Tuning a nanobody against a Kribbella peptidase inhibitor

The target is a peptidase inhibitor family I36 protein from Kribbella, or possibly one domain of it: MQLIRTLAVTAAVGSVVAGLGTIPAQAATGYARCPANRFCVFTGTNGSGVMAYFNDANDPNLGDTSGPRGMNNNIESIWNRRGDEWGLYNDANYKGGLTLILAGAKGNIEARYRNLATSVQDLRA

The starting binder is a nanobody of 122 residues: QVQLVESGGGLVQAGGSLRLSCAASGLTLSTHITGWFRQAPGKEREFVAAILWSGRTYYADSVKGRFTISRDNSKNTQYLQMNSLKPEDTAVYYCAATRSGGFFSRDSIDYWGQGTQVTVSS

Structure prediction before any mutation:
């Protein structure tokens, strides 16, 4: 896995500095970082910022130490590459529902709900 | 001229039941994501339940196990059966419908009903 140098402005496709001694492959950026069959959440819009993902494990409190770090009150976009729906919730333990995210959905959380989610739940059919 | 008309609200004692109806005209419920939201005094309108065009249903955790959403396509009407009602269920209940891709939330709703009051006394 490797990084790029540029002489000028680095494109939005990652200004990633590679580890020493190797020629890096272009690191995935944006939504492309989201693995198949995962529910991915991002701290920026349009798949930018820090990414975390879930398979079928819920997170009753994004702010505790047992889940992905940095996601509590910080989710701005999503890509649901799973076949089931997910719920985002304002409060821990799936309270204060913000939005239902359909299977396959990709995009920005509606502005009023960005940076509010504290729990996420797989709504397995 | 889309209309969503709720009915079935009222006053009920805690532990009781009510069935809300939402009759639609000007749109076909089975081709939309439809559901119910509610708004208690001084609070923001919040999700209660949804039914997808496939018939799959989803519920807010606070009502799961007590409320059941259903749809009768022949009558173009959706229902919310509310059992084991609690004082915290007191709110105006709104019928909602959207064709919005990917999201079902307050801001993605294309059509709202006028609302029906549900009051649960202790």
């Amino acid at each position: 896995m490797q990084l790029i140098r540029t002489l000028a402005v680095t494109a939005a496709v990652g200004s990633v500095v590679a580890g020493l001694g190797t020629i890096p492959a272009q690191a995935a950026t944006g939504y492309a970082r989201c693995p198949a069959n995962r529910f991915c959440v991002f701290t920026g819009t349009n798949g930018s910022g820090v990414m975390a993902y879930f398979n079928d494990a819920n997170d009753p409190n994004l702010g505790d130490t047992s889940g992905p770090r940095g996601m509590n009150n910080n989710i701005e976009s999503i890509w649901n590459r799973r076949g089931d729906e997910w719920g985002l919730y304002n409060d821990a333990n799936y309270k204060g529902g913000l939005t239902l995210i359909l299977a396959g959905a990709k995009g920005n959380i509606e502005a009023r709900y960005r940076n509010l989610a504290t729990s996420v739940q797989d709504l397995r059919a | 001229q889309v209309q969503l008309v709720e009915s079935g609200g009222g006053l009920v004692q805690a532990g009781g039941s009510l069935r809300l109806s939402c009759a639609a005209s000007g749109l076909t419920l089975s081709t939309h994501i439809t559901g119910w939201f509610r708004q208690a005094p001084g609070k923001e309108r919040e999700f209660v339940a949804a039914i997808l065009w496939s018939g799959r249903t989803y519920y807010a955790d606070s009502v799961k196990g007590r409320f059941t959403i259903s749809r009768d396509n022949s009558k173009n009407t959706q229902y919310l059966q509310m059992n084991s009602l609690k004082p915290e269920d007191t709110a105006v209940y709104y019928c909602a419908a959207t064709r919005s891709g990917g999201f079902f939330s307050r801001d993605s709703i294309d059509y709202w009903g006028q609302g029906t009051q549900v009051t649960v006394s202790s």

The site of interest is built from strands and loops, with a short helical stretch at Arg112 and Tyr113. It mixes hydrophobic residues such as Leu100, Ile101 and Leu102 with polar and charged ones such as Glu85, Thr99 and Glu110. Both chains are numbered sequentially, so the nanobody's positions do not follow an antibody numbering scheme.

Nothing here has been measured: all structures and effects on binding are computed. Each trial makes one or more swaps in the best design so far and is compared with it.

The first trial is Asp107Glu in the binder's CDR3, which lengthens an acidic side chain by one carbon. The starting design has no reliable position on the target, so the old residue has no contacts to report. The swap is predicted to be deleterious and is dropped. The variant does not settle into a pose either, leaving no structural explanation.

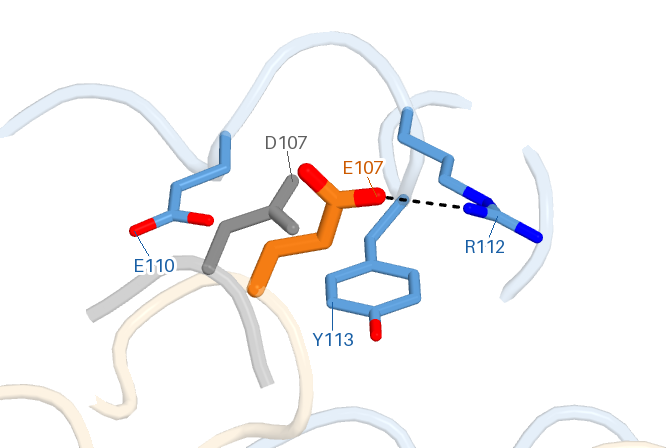
Asp107Glu near target Glu110, Arg112 and Tyr113, with the old side chain in gray, the new one in orange and target residues in blue. Dashes in these pictures mark polar contacts in a single prediction; some don't hold up in repeat predictions, and the text doesn't count them.

The second trial pairs Gly102Ser with Phe104Ile, both in CDR3 and both without known partners. Predicted binding is reduced, and the pose stays uncertain. Serine restricts the backbone more than glycine does, and isoleucine replaces a flat ring with a branched chain, but their effects cannot be separated. Neither is kept.

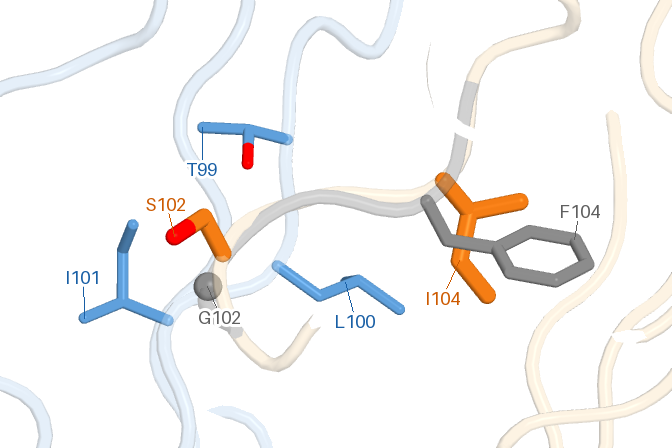
Gly102Ser and Phe104Ile, with the two designs superimposed, near target Thr99, Leu100 and Ile101.

Tyr58Arg turns to CDR2, exchanging an aromatic residue, also without defined contacts, for a flexible, positive one. This variant is a poorer predicted binder. It too lacks a dependable placement, so the cause is unclear, and Tyr58 stays.

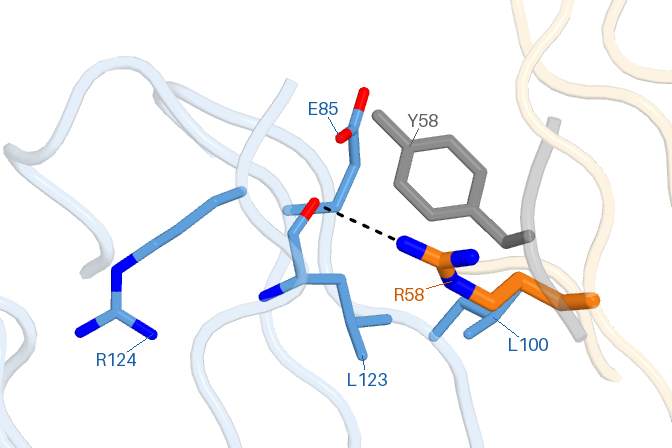
Tyr58Arg near target Glu85, Leu100, Leu123 and Arg124.

Back in CDR3, Phe103Glu puts a negative charge in place of a hydrophobic ring whose partners are unknown. The swap is expected to hurt and is discarded. Losing nonpolar surface could be the reason, though there is still no trustworthy pose to check this against.

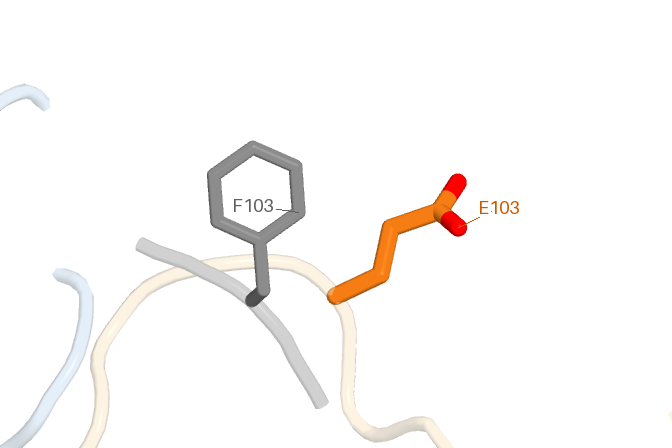
Phe103Glu, with the two designs superimposed and no target residue close enough to be drawn.

The fifth trial is Ser105Asn, at another CDR3 residue with no established contacts. It is predicted to improve binding greatly and becomes the best design so far. The nanobody now takes up a definite pose, in which Asn105 hydrogen-bonds to the target's Thr99 and Glu110 and rests against Thr99 and Tyr113. An amide reaches farther than serine's hydroxyl and offers both a donor and an acceptor, which probably lets it bridge these polar groups and anchor the loop.

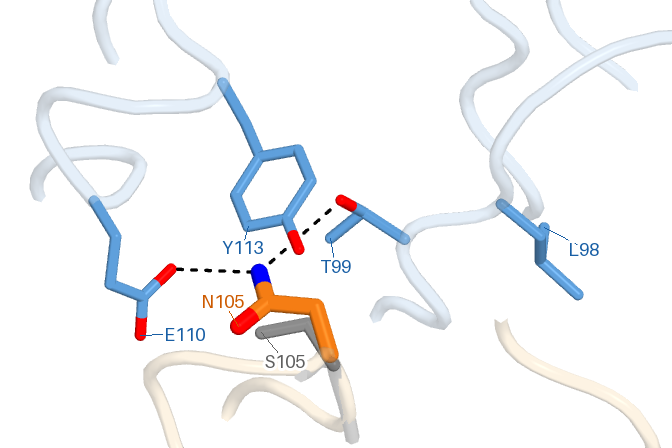
Ser105Asn among target Leu98, Thr99, Glu110 and Tyr113.

Gly101Thr changes a CDR3 glycine that only grazes the target's Leu102. Predicted binding is much improved, and the swap is carried forward alongside Asn105. Thr101 merely brushes target Leu102 and Ala105, far too little to explain the gain. One possibility is that threonine, which allows fewer backbone shapes than glycine, helps hold the loop in its bound form.

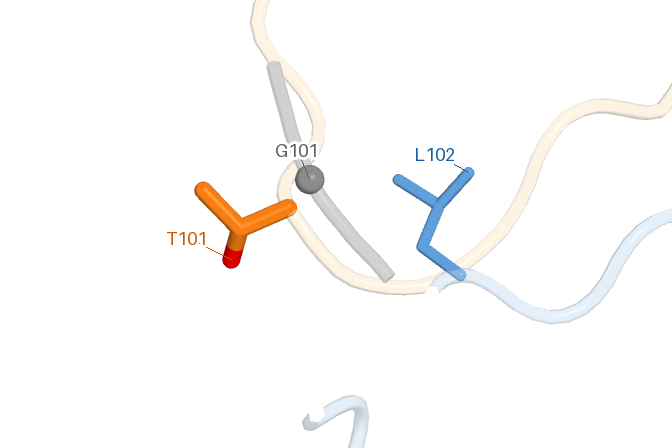
Gly101Thr beside target Leu102.

In CDR2, Leu52 lies against the target's Glu85, and the seventh trial is Leu52Trp. The swap is predicted to impair binding, so leucine stays. Trp52 does add a hydrogen bond to Glu85 and extends its packing to target Leu100 and Leu102. These contacts do not account for the loss, although fitting so large a ring may carry a cost.

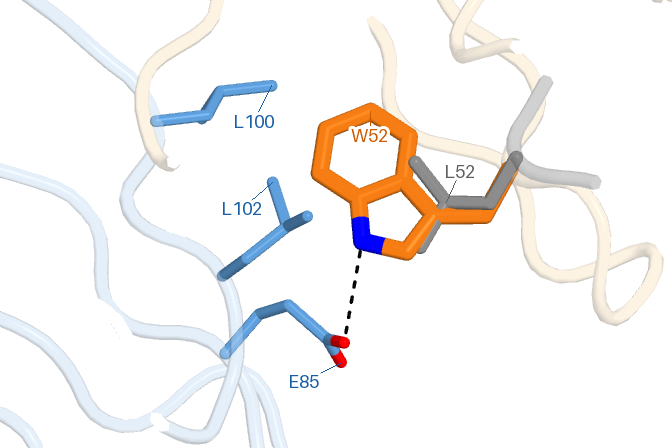
Leu52Trp with target Glu85, Leu100 and Leu102.

Leu52Lys puts a positive charge at the same position, where leucine touches target Glu85. This swap is expected to hurt and is not kept. Lys52 retains the packing and forms a salt bridge with Glu85, but such a bridge may not repay the cost of pulling the charges away from water. Taken with the tryptophan result, this suggests that a compact, nonpolar side chain suits the position.

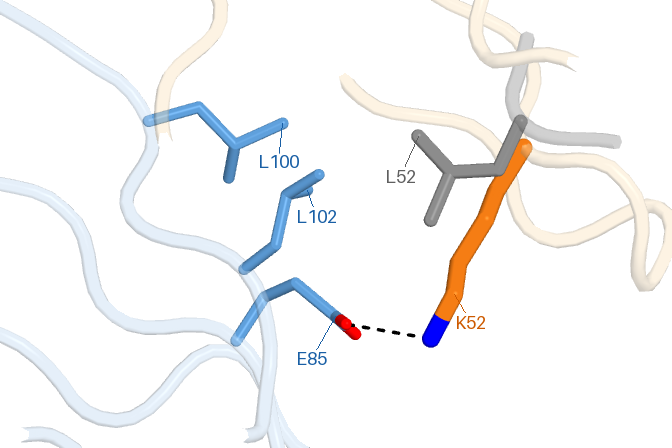
Leu52Lys with target Glu85, Leu100 and Leu102.

The ninth trial combines Thr34Met in CDR1 with Phe104Tyr in CDR3. Thr34 has no consistent contact with the target, while Phe104 leans on target Leu100 and hydrogen-bonds to it, backbone to backbone. The pair is predicted to be strongly deleterious and is rejected, with the pose no longer reliable. Tyrosine's hydroxyl might be unwelcome in a nonpolar spot, or methionine might disturb the nanobody's own packing. The trial cannot tell these apart.

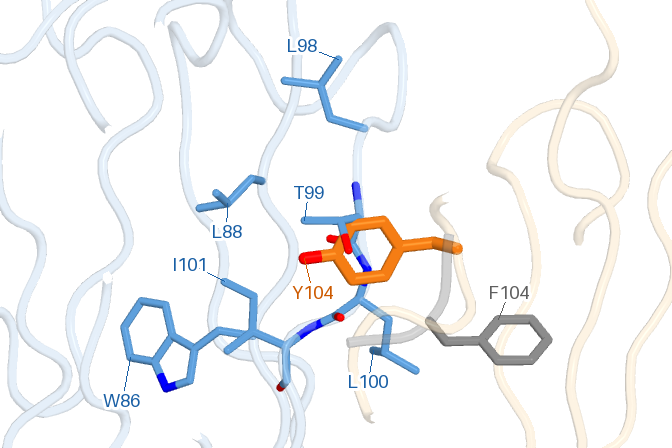
Phe104Tyr, with the two designs superimposed, near target Trp86, Leu88, Leu98, Thr99, Leu100 and Ile101.

Phe104Met and Arg106Asp come next, together. Phe104 has the same hold on target Leu100. Its CDR3 neighbor Arg106 lies against the target's Arg112, despite their like charges, and its backbone hydrogen-bonds to target Tyr113. The result is a far poorer predicted binder, again without a settled pose, and both swaps are dropped. Aspartate ought to complement Arg112, which casts suspicion on the loss of the phenylalanine ring, but neither swap is tested alone.

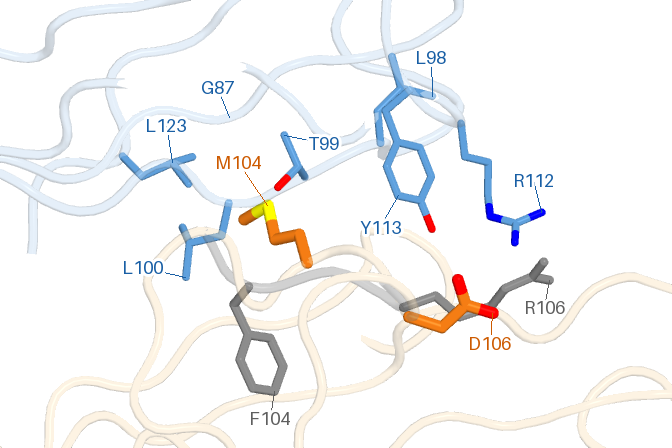
Phe104Met and Arg106Asp, with the two designs superimposed, near target Leu98, Thr99, Leu100, Arg112 and Tyr113.

The eleventh trial joins Tyr58Trp and Gly102Arg. Tyr58 hydrogen-bonds to target Glu85 and packs against Glu85, Leu100 and Leu123, while the binder's Gly102 shares a backbone hydrogen bond with the target's Leu102. Together the swaps are predicted to be beneficial, and both enter the best design so far.

Trp58 leaves Glu85, hydrogen-bonds to target Tyr89 and covers Gly97, Thr99, Leu100 and Leu123. Arg102 keeps the backbone bond, rests on target Ala105 and hydrogen-bonds to the backbone of Lys106. Elsewhere, the binder's Leu52 reaches target Leu100 and its framework Asp61 engages Lys95 and the Gly96 backbone, while Phe103 loses touch with target Gly107. The broader ring and the arginine's reach could each contribute, so the credit belongs to the pair.

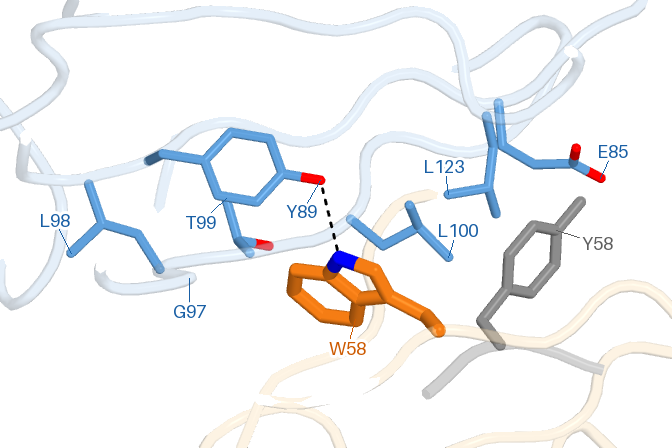
Tyr58Trp among target Glu85, Tyr89, Gly97, Thr99, Leu100 and Leu123.

Leu52Phe is then tried with Trp58Tyr. Leu52 now touches target Glu85 and Leu100, and Trp58 spans the patch from Tyr89 to Leu123. Predicted binding is reduced, so leucine and tryptophan remain. Phe52 adds contact with target Leu102, while Tyr58 returns to Glu85 and gives up Tyr89, Gly97 and Thr99. The binder's Asp61 gains a salt bridge to Lys95 but loses its bond to Gly96, and the Phe104 backbone loses one to target Thr99. The result fits a preference for leucine at 52, tryptophan at 58, or both.

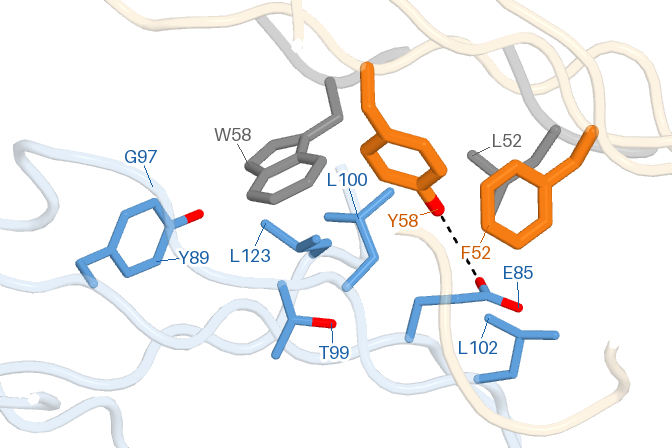
Trp58Tyr and Leu52Phe with target Glu85, Tyr89, Gly97, Thr99, Leu100, Leu102 and Leu123.

Ser108Thr adds a methyl group to a CDR3 residue that just skims the target's Glu110. It is predicted to be neutral and is not adopted. Thr108 sits more fully against Glu110, but the binder's Phe104 no longer packs against target Leu100, so the small changes may cancel.

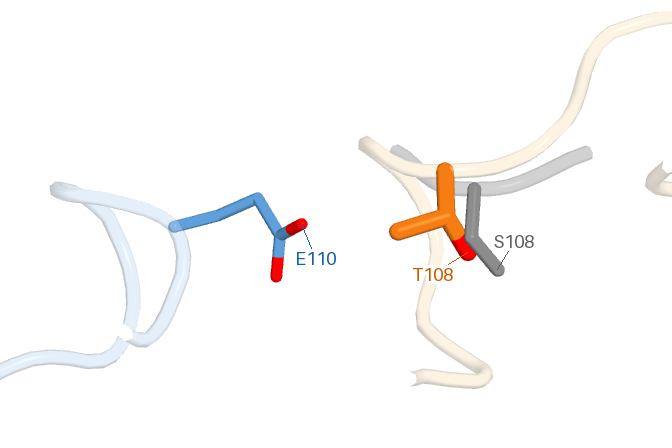
Ser108Thr beside target Glu110.

The fourteenth trial combines Ile33Met and Arg106Glu. Ile33, in CDR1, rests on target Leu102, and Arg106 sits near the like charge of target Arg112 with its backbone bonded to Tyr113. Predicted binding is essentially unchanged, and neither swap is kept. Met33 still touches Leu102, while Glu106 keeps the backbone bond and forms a salt bridge with Arg112. The binder's Ser54 gains a hydrogen bond to target Glu85, but Phe103, Phe104 and Asp107 lose contacts with target Ile109, Thr99 and Arg112, respectively, perhaps offsetting the gains.

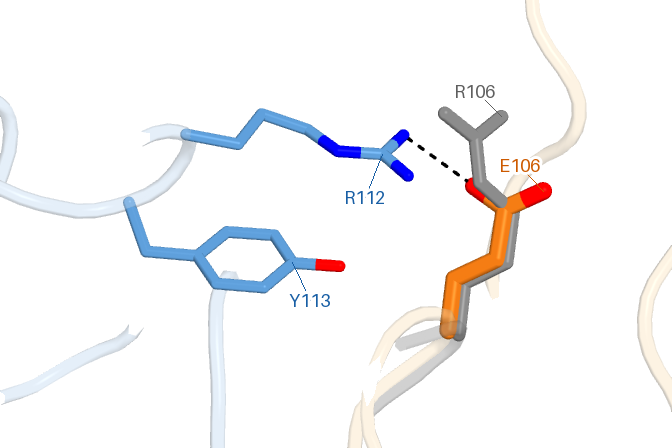
Arg106Glu with target Arg112 and Tyr113.

Arg106Glu is next tried alone, replacing the same arginine beside target Arg112 and Tyr113. The swap is expected neither to help nor to hurt, and arginine stays. The salt bridge forms and the backbone bond persists. The binder's Arg56 now leans on target Glu85, and Asp107 trades its packing against Arg112 for a backbone bond to Tyr113. Water may screen the charges here, and with Asp107 already next to Arg112, another acid may add little.

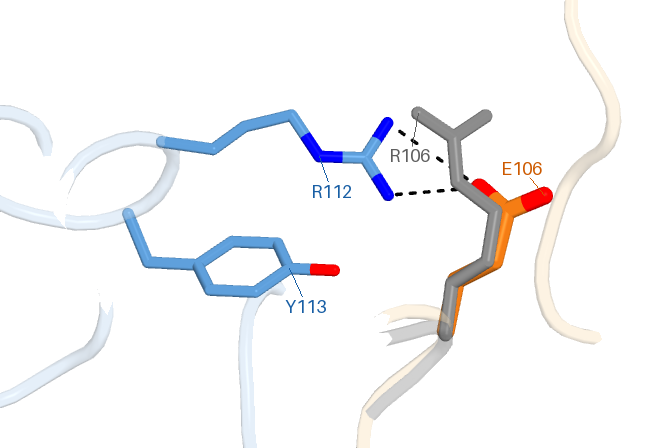
Arg106Glu as a single swap, with target Arg112 and Tyr113.

The sixteenth trial pairs Thr98Ser, at a CDR3 residue with no lasting target contact, with Arg106Glu, again beside target Arg112 and Tyr113. The combination is predicted to be neutral and is set aside. Ser98 makes no stable contact either, and Glu106 repeats its salt bridge and backbone bond. The binder's Arg56 and Asp107 gain the same contacts as before, while Phe103 slips off target Glu110. Position 106 appears indifferent to this charge reversal, perhaps because its backbone does the useful work.

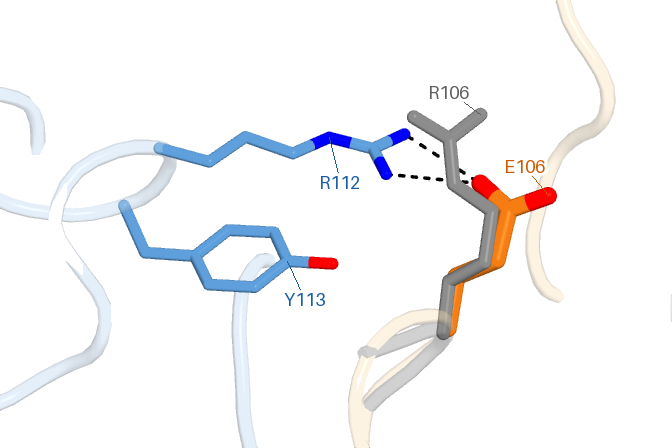
Arg106Glu near target Arg112 and Tyr113, in the variant that also carries Thr98Ser.

The best design overall comes from the eleventh trial and carries Tyr58Trp, Gly101Thr, Gly102Arg and Ser105Asn. It is a far better predicted binder than the start, with a confidently modelled interface. Its sequence is: QVQLVESGGGLVQAGGSLRLSCAASGLTLSTHITGWFRQAPGKEREFVAAILWSGRTWYADSVKGRFTISRDNSKNTQYLQMNSLKPEDTAVYYCAATRSTRFFNRDSIDYWGQGTQVTVSS

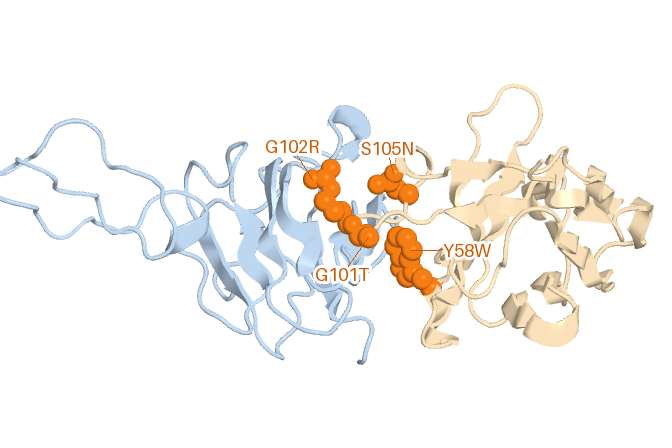
The final complex, with the target in pale blue, the binder in pale orange and the side chains that differ from the start as orange spheres.

The predictions favor a binder whose CDR3 runs along the target's Thr99 to Leu102, held by backbone hydrogen bonds from binder positions 102 and 104. The clearest gains come from asparagine at 105, linking target Thr99 and Glu110, and threonine at 101, which may steady the loop. They also favor keeping phenylalanine at 103, against target Ile78, Ile101 and Ile109, and at 104, against Leu100, although 104 is only ever changed alongside another position. Aspartate at 107 supplies a salt bridge to target Arg112.

In CDR2, the favored residues are a compact leucine at 52 and a broad tryptophan at 58, spanning target Tyr89, Leu100 and Leu123, with the tryptophan's benefit seen together with arginine at 102. The predictions argue against bulky rings or lysine at 52 and, from the trials before a pose emerged, against arginine at 58 or glutamate at 103 or 107. They give no reason to chase extra salt bridges: the one from position 52 comes with reduced predicted binding, and the one from 106 leaves it unchanged.